# A nanobody against a transposase helix-turn-helix protein

The target was a bacterial transposase putative helix-turn-helix domain-containing protein.

Target sequence: MTKIRKAYRFQLKTNEEIESRLVRICGSARFVWNKCLAMNLDRLEKKQPIIWYNELAFWLTLWKRSVEYGFLKECPSQVLQQKLMDLDRAFRDGFDRNQPL

Starting nanobody (the binder), numbered sequentially: DVQLVESGGGLVQPGGSLRLSCAYSGSTSGIALVDWYRQAPGKERELVAGIIWVGPGYADSTNYADSVKGRFTISRDSAKNTVYLQMNSLKPEDTAVYYCNAFSRLNGIETDYWGQGTQVTVSS

Structure prediction before any mutation:
Amino acid sequence: MTKIRKAYRFQLKTNEEIESRLVRICGSARFVWNKCLAMNLDRLEKKQPIIWYNELAFWLTLWKRSVEYGFLKECPSQVLQQKLMDLDRAFRDGFDRNQPL
Amino acid sequence: DVQLVESGGGLVQPGGSLRLSCAYSGSTSGIALVDWYRQAPGKERELVAGIIWVGPGYADSTNYADSVKGRFTISRDSAKNTVYLQMNSLKPEDTAVYYCNAFSRLNGIETDYWGQGTQVTVSS
């Protein structure tokens, strides 16, 4: 019985670690999306040019180097970069459809 | 290339203050971020504070490690091409070599530049 309970606890711990990492990755992706969206919405309100993917990617590089947002280094770069590409596409699509924004 | 020169280190009593300076020169137009790191003997180098140059519509952004928040202040004076680290309420745990790092992007190339470091010793 002790061996069986020990093995079950080990398996459960492993699954919790995997799930925790996935939650942090999803949270980091959402954070990057929301932060970049807020930057571009603020620029639209102030009639300033939109920040597009290349500059957003540079901002992501700067955030990863900061103490405050350094947690972003723990997320796969491709995940965060894909979020920036998705945001860029969303803004381009919005402009093409006569900017309901 | 960018050259960085740290100064202002020294020996100080617990509770004292020091102001470190990082003077940058050379091809500085690409600098986007200046950080202060520190490394105590036998320990890993750690990020202490950073200041990000921001584009139009944003103020400079500062950030701090929890261990120094409220005691250290990073600032810059663009007219003097210098970043400062004001260190107040110093503790023996703050004893380290302090390094300035500039992160630059110029012509699509991202480069880190490092100073030689300045020693800070907090001891009675």
């Amino acid at each position: 019985m002790t061996k069986i309970r020990k093995a079950y606890r080990f398996q459960l711990k492993t699954n919790e670690e995997i799930e925790s990492r996935l939650v942090r990755i999803c949270g980091s992706a959402r954070f990057v999306w929301n932060k970049c969206l807020a930057m571009n919405l603020d620029r639209l309100e102030k009639k300033q040019p939109i920040i597009w993917y290349n500059e957003l990617a540079f901002w992501l590089t700067l955030w990863k180097r900061s103490v405050e947002y350094g947690f972003l280094k723990e997320c796969p770069s491709q995940v965060l970069q894909q979020k920036l590409m998705d945001l860029d596409r969303a803004f381009r699509d919005g402009f093409d459809r006569n900017q309901p924004l | 290339d960018v050259q960085l020169v740290e100064s202002g280190g020294g020996l100080v009593q617990p509770g004292g203050s020091l102001r470190l300076s990082c003077a940058y020169s050379g091809s500085t137009s690409g600098i986007a971020l200046v950080d202060w790191y520190r490394q105590a003997p036998g320990k890993e180098r750690e990020l202490v504070a950073g200041i990000i140059w921001v584009g139009p519509g944003y103020a400079d952004s500062t950030n701090y490690a929890d261990s120094v928040k409220g005691r250290f202040t990073i600032s810059r004076d663009s007219a003097k091409n210098t970043v400062y680290l004001q260190m107040n309420s110093l503790k023996p745990e703050d004893t380290a070599v302090y390094y300035c790092n500039a992160f630059s992007r110029l012509n699509g190339i991202e480069t880190d530049y490092w100073g030689q470091g300045t020693q800070v010793t907090v001891s009675s």

All structures and effects described here are unverified predictions of a structural model, not measurements.

## D35G/V54F/Y58F/F103Y

In the binder, Asp35 grazed target Arg65, Val54 lay against target Trp59, and Tyr58 against target Met39. Phe103, in CDR3, nestled among the target's Phe58, Thr61, Leu62 and Arg65. The mutant was predicted to bind less avidly than the starting design, which remained the running best. It had no reliable placement, though added bulk at 54 or 103 may have crowded the interface.

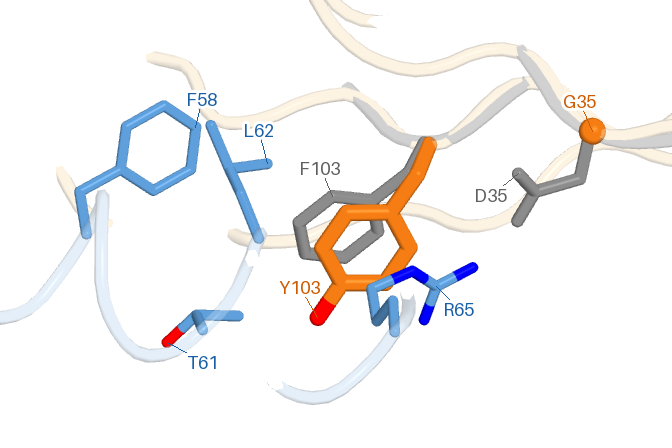
F103Y and D35G, overlaid on the earlier pose near target Phe58, Thr61, Leu62 and Arg65, with old side chains gray, new ones orange and target residues blue. These views use one predicted model apiece and draw its polar contacts as dashes; a bond that most other predictions lack is treated as absent in the text.

## G57E/Y58E/E110R

The binder's Gly57 brushed target Lys46 and Gln48, Tyr58 met target Met39, and Glu110 skimmed target Phe58 and Thr61. Swapped into the running best, these mutations impaired predicted binding. They added two acids to CDR2 and reversed a CDR3 charge, but no dependable contacts emerged to explain the loss.

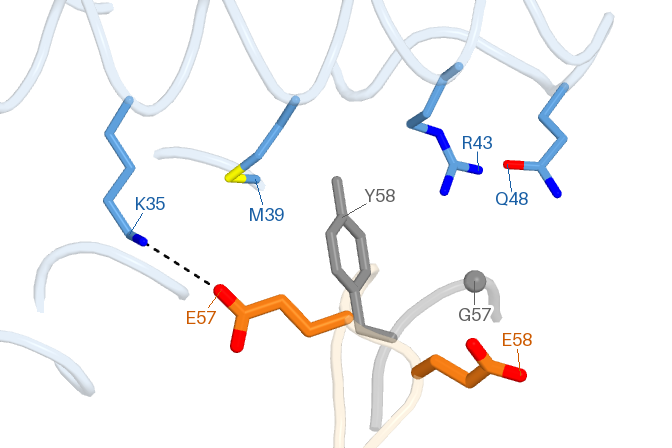
Y58E and G57E with target Met39, Arg43 and Gln48.

## L33S/D35N/N101E/E110R

Binder Leu33, Asp35 and Asn101 all reached target Arg65, Asn101 through a hydrogen bond, while Glu110 lightly touched target Phe58 and Thr61. The model suggested that this set hindered recognition. The pose was uncertain, but serine may have been too small to replace leucine along the arginine.

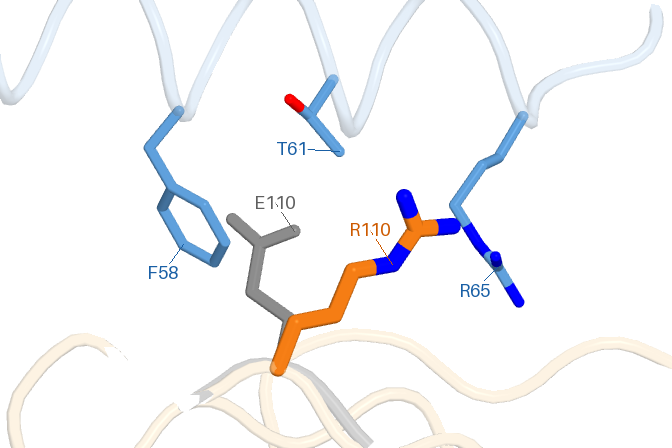
E110R, overlaid on the earlier pose near target Phe58, Thr61 and Arg65.

## I52L/G55N/F103E

Binder Ile52 rested on target Trp59 and Leu62, Gly55 had no lasting partner, and Phe103 covered target Phe58, Thr61, Leu62 and Arg65. The bottom line was poorer predicted binding, without a settled pose. Glutamate at 103 plausibly suited the largely nonpolar patch badly, even with an arginine nearby.

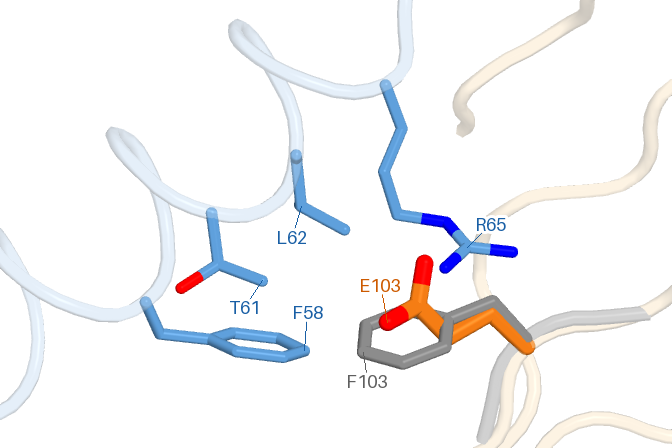
F103E, overlaid on the earlier pose near target Phe58, Thr61, Leu62 and Arg65.

## A32F/I52V/R105H/E110V

Target Phe58 contacted binder Ala32, Arg105 and, faintly, Glu110. Ala32 also met target Leu62, as did binder Ile52, which touched target Trp59. The computed verdict was reduced binding, with no trustworthy complex. Phenylalanine may have overfilled the space at 32, while valine offered less surface at 52.

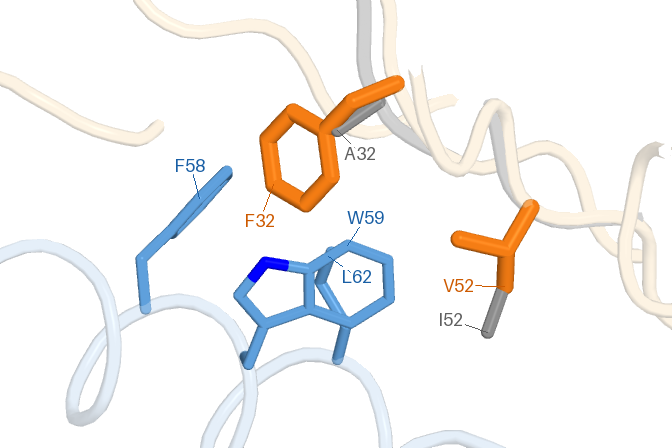
A32F and I52V, overlaid on the earlier pose near target Phe58, Trp59 and Leu62.

## L33D/I52L/Y58F/R105I

Binder Leu33 leaned on target Arg65, Ile52 on Trp59 and Leu62, Tyr58 on Met39, and Arg105 on Phe58. This mutant was expected to bind less avidly than the running best, and its position was unresolved. Aspartate at 33 offered the arginine an opposite charge, but perhaps at the cost of useful nonpolar contact.

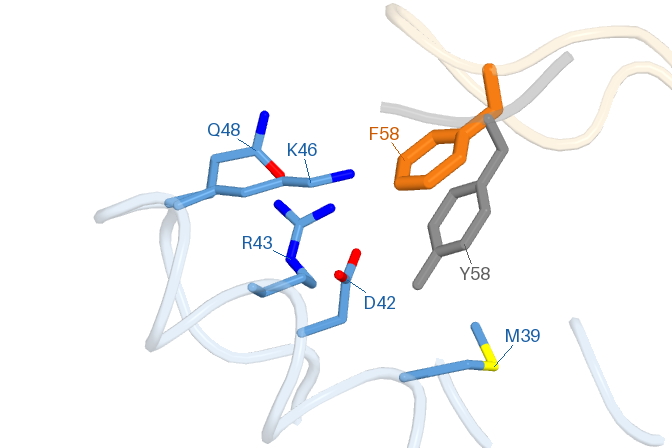
Y58F, overlaid on the earlier pose near target Met39, Arg43 and Gln48.

## Y58D/N101Y/F103Q/D112G

Binder Asn101, Phe103 and Asp112 held target Arg65 by a hydrogen bond, close packing and a salt bridge, respectively. Tyr58 adjoined target Met39. Introducing these mutations weakened modelled binding. No firm pose resulted, possibly because three partners of the arginine were replaced at once.

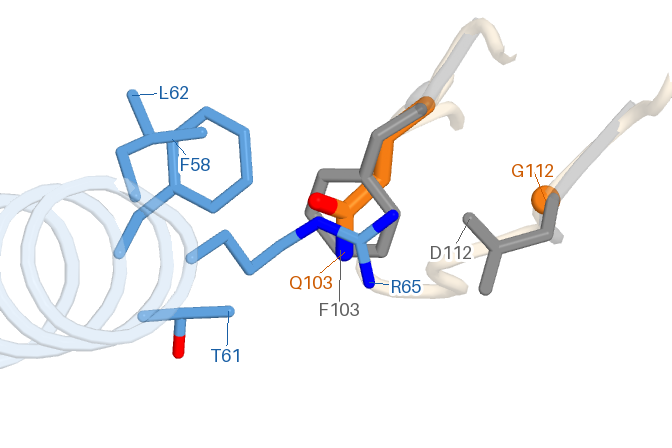
F103Q and D112G, overlaid on the earlier pose near target Phe58, Thr61, Leu62 and Arg65.

## V54A/G57S/Y58R/R105Y

Binder Val54 touched target Trp59, Gly57 grazed Lys46 and Gln48, Tyr58 met Met39, and Arg105 lay against Phe58. The model indicated that the combination hindered recognition. The arrangement stayed in doubt, although arginine at 58 could have been repelled by the nearby target Arg43.

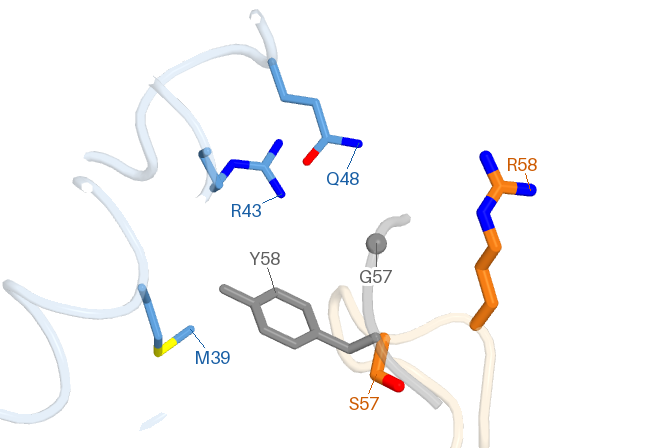
Y58R and G57S, overlaid on the earlier pose near target Met39, Arg43 and Gln48.

## D35L/G57R/D112W

Binder Asp112 formed a salt bridge with target Arg65, which Asp35 only brushed. Gly57 sat at the edge of target Lys46 and Gln48. The upshot was poorer predicted binding, with no credible placement. Removing both acids probably left the target's arginine short of countercharge.

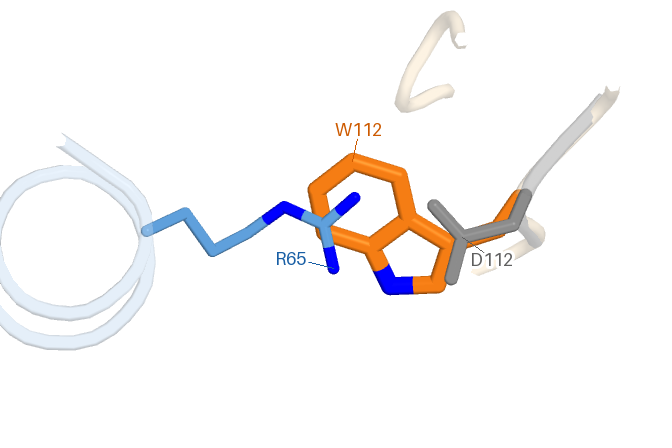
D112W, overlaid on the earlier pose near target Arg65.

## V54W/N101A/R105L

Binder Val54 contacted target Trp59, Asn101 hydrogen-bonded to Arg65, and Arg105 rested on Phe58. The model's verdict was reduced binding, and it could not dock the mutant convincingly. Alanine could not supply the side-chain hydrogen bond, and tryptophan may have been too large at 54.

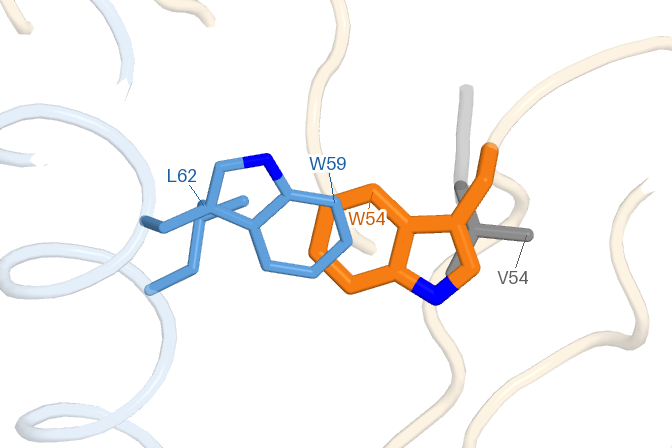
V54W, overlaid on the earlier pose near target Trp59 and Leu62.

## V54R/G55F/Y58I/R105Y

Binder Val54, Tyr58 and Arg105 met target Trp59, Met39 and Phe58, respectively, while Gly55 made no steady contact. The mutant was predicted to bind less avidly than the running best. Its pose was indeterminate, but large residues at 54 and 55 might have distorted CDR2.

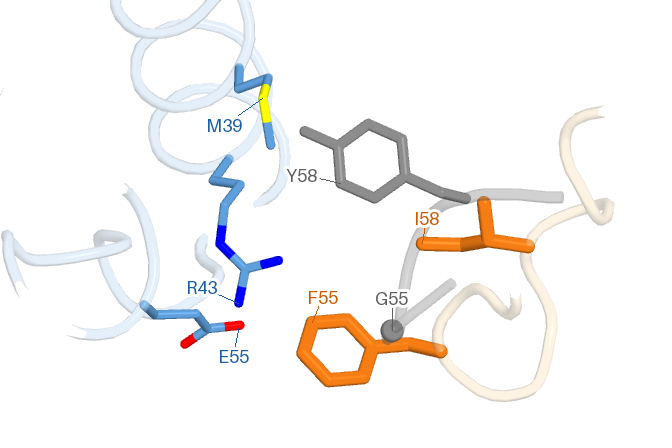
Y58I and G55F, overlaid on the earlier pose near target Met39, Arg43 and Glu55.

## D35E/Y58F/F103L/R105K

Binder Asp35 skimmed target Arg65 and Tyr58 touched Met39. Binder Phe103 and Arg105 shared target Phe58, with Phe103 extending to Thr61, Leu62 and Arg65. Placed in the running best, these conservative mutations impaired computed binding and left the pose unsure. Leucine may have lacked the broad, flat face needed at 103.

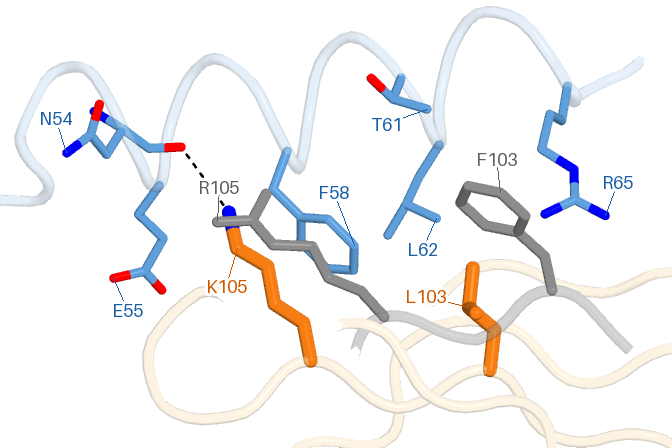
F103L and R105K with target Glu55, Phe58, Thr61, Leu62 and Arg65.

## D35K/G55S/Y58W/F103I

Binder Asp35 and Phe103 both bordered target Arg65, Phe103 also covering the adjacent helical surface. Tyr58 met target Met39, and Gly55 had no regular partner. The model suggested that these mutations hindered recognition. No clear complex formed; lysine beside the target's arginine and the lost ring at 103 were both plausible causes.

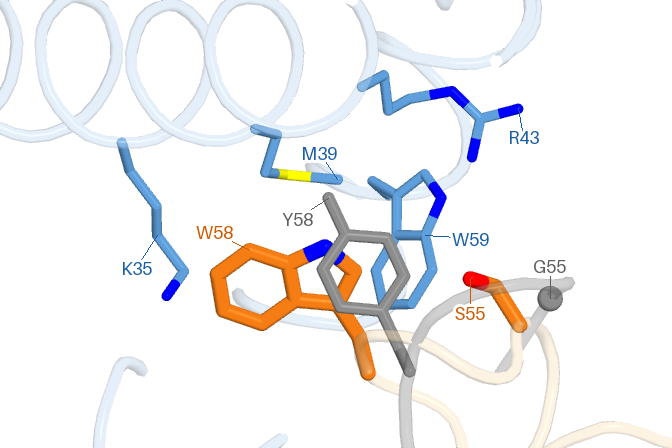
Y58W and G55S, overlaid on the earlier pose near target Met39, Arg43 and Trp59.

## G57S/F103E/D112Q

Binder Gly57 lightly contacted target Lys46 and Gln48, Phe103 spanned the patch from target Phe58 to Arg65, and Asp112 paired with that arginine. The net result was poorer predicted binding and an ill-defined pose. Moving the negative charge from 112 to 103 apparently could not make up for the lost ring and original salt bridge.

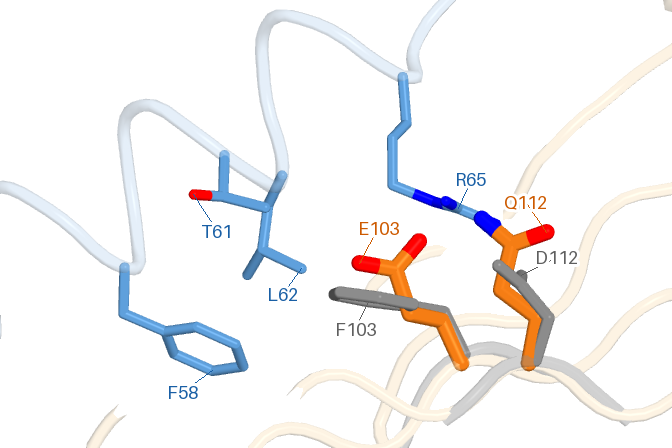
F103E and D112Q, overlaid on the earlier pose near target Phe58, Thr61, Leu62 and Arg65.

## P56Q/Y58W/F103Y/D112E

Binder Pro56 grazed target Arg43 and Gln48, Tyr58 touched Met39, and Phe103 and Asp112 both engaged Arg65. The computed verdict was reduced binding, so the starting design was still the running best. No reliable contacts showed why, but keeping the rings and the charge did not suffice, perhaps because exact size mattered too.

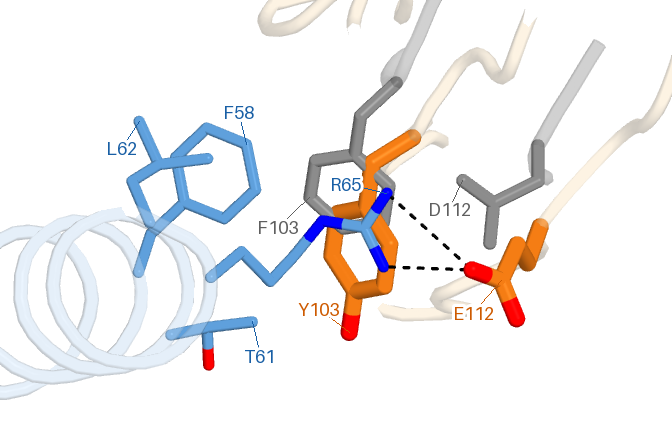
F103Y and D112E with target Phe58, Thr61, Leu62 and Arg65.

## W53F/V54G/G57E/Y58E

In the binder's CDR2, Trp53 had no steady partner, Val54 lay against target Trp59, Gly57 brushed Lys46 and Gln48, and Tyr58 rested on Met39. The mutant was predicted to bind far more avidly and became the new running best.

The new contacts at these positions were light: binder Phe53 grazed target Trp59, Glu57 Gln48, and Glu58 Arg43, while Gly54 made no lasting contact. Elsewhere, binder Arg105 gained a salt bridge to target Glu55, Glu110 settled against target Phe58, and framework Leu47 lost contact with target Ser66.

Smaller residues at 53 and 54 may have let the nanobody reseat itself, with the new acids facing a basic part of the target. Both glutamates had earlier fared poorly alongside E110R, so their value seemed to depend on context, and no single mutation could be credited.

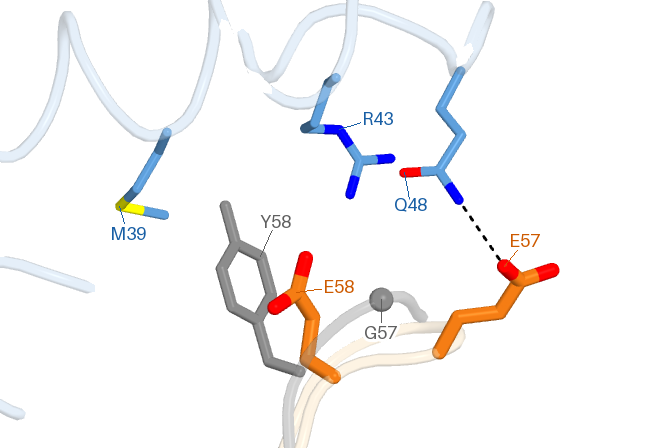
Y58E and G57E with target Met39, Arg43 and Gln48.

## P56K/L106R/E110R

In the updated running best, binder Pro56 skimmed target Arg43, Leu106 had no steady partner, and Glu110 lay against target Phe58. Swapped in together, the three mutations boosted predicted binding and were carried forward.

Neither Lys56 nor Arg106 of the binder held the target steadily. Arg110 kept the contact with target Phe58 and added a hydrogen bond to Thr61, as suited a long side chain with a polar tip. Binder Glu57 now lay against target Arg43, and Glu58 gained a salt bridge to that arginine and contact with Met39.

Replacing the rigid proline may have freed CDR2 to position its acids. E110R had appeared in two unfavorable mutants, so any benefit from it probably depended on the accompanying mutations.

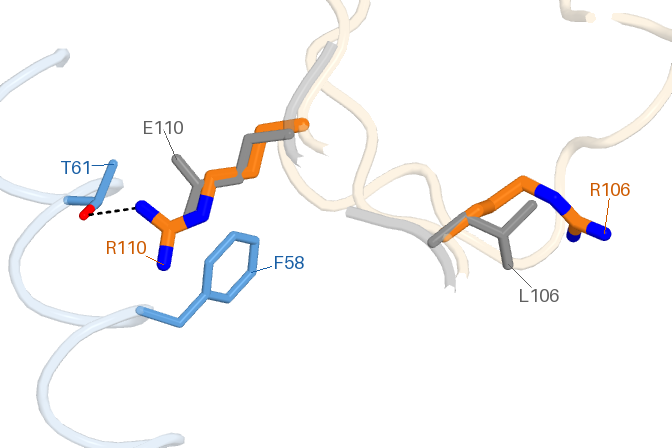
E110R and L106R with target Phe58 and Thr61.

## What the target wants from a binder

The best design overall carried W53F/V54G/P56K/G57E/Y58E/L106R/E110R. It was predicted to bind far better than the start, with a confidently modelled interface.

Final sequence: DVQLVESGGGLVQPGGSLRLSCAYSGSTSGIALVDWYRQAPGKERELVAGIIFGGKEEADSTNYADSVKGRFTISRDSAKNTVYLQMNSLKPEDTAVYYCNAFSRRNGIRTDYWGQGTQVTVSS

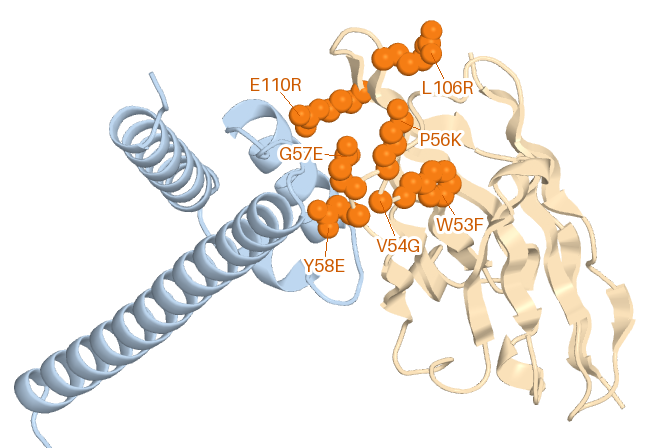
The whole final complex, with the target pale blue, the binder pale orange and side chains that differ from the start as orange spheres.

The predictions favored nonpolar cover for the target's helical Phe58, Trp59 and Leu62, supplied by a small Ala32, aliphatic Leu33 and Ile52, and aromatic Phe103 on the binder. Target Arg65 was best served by packing from Leu33 and Phe103, a hydrogen bond from Asn101 and a salt bridge from Asp112. In the framework, Leu47 touched target Val67, while Asn63 met Ser66 and hydrogen-bonded to the Val67 backbone.

Around this core, the model favored complementary charges: binder glutamates at 57 and 58 facing target Arg43, and Arg105 pairing with Glu55. Arg110 reached across target Phe58 to Thr61. These came with a trimmed CDR2, bearing phenylalanine at 53 and glycine at 54.

The predictions argued against replacing binder Phe103, adding bulk at 32 or 54, and removing the partners of target Arg65. Because mutations always came in groups, these cautions remained inferences, and the same glutamates and arginine that fared poorly on their own belonged to the best design once their surroundings had changed.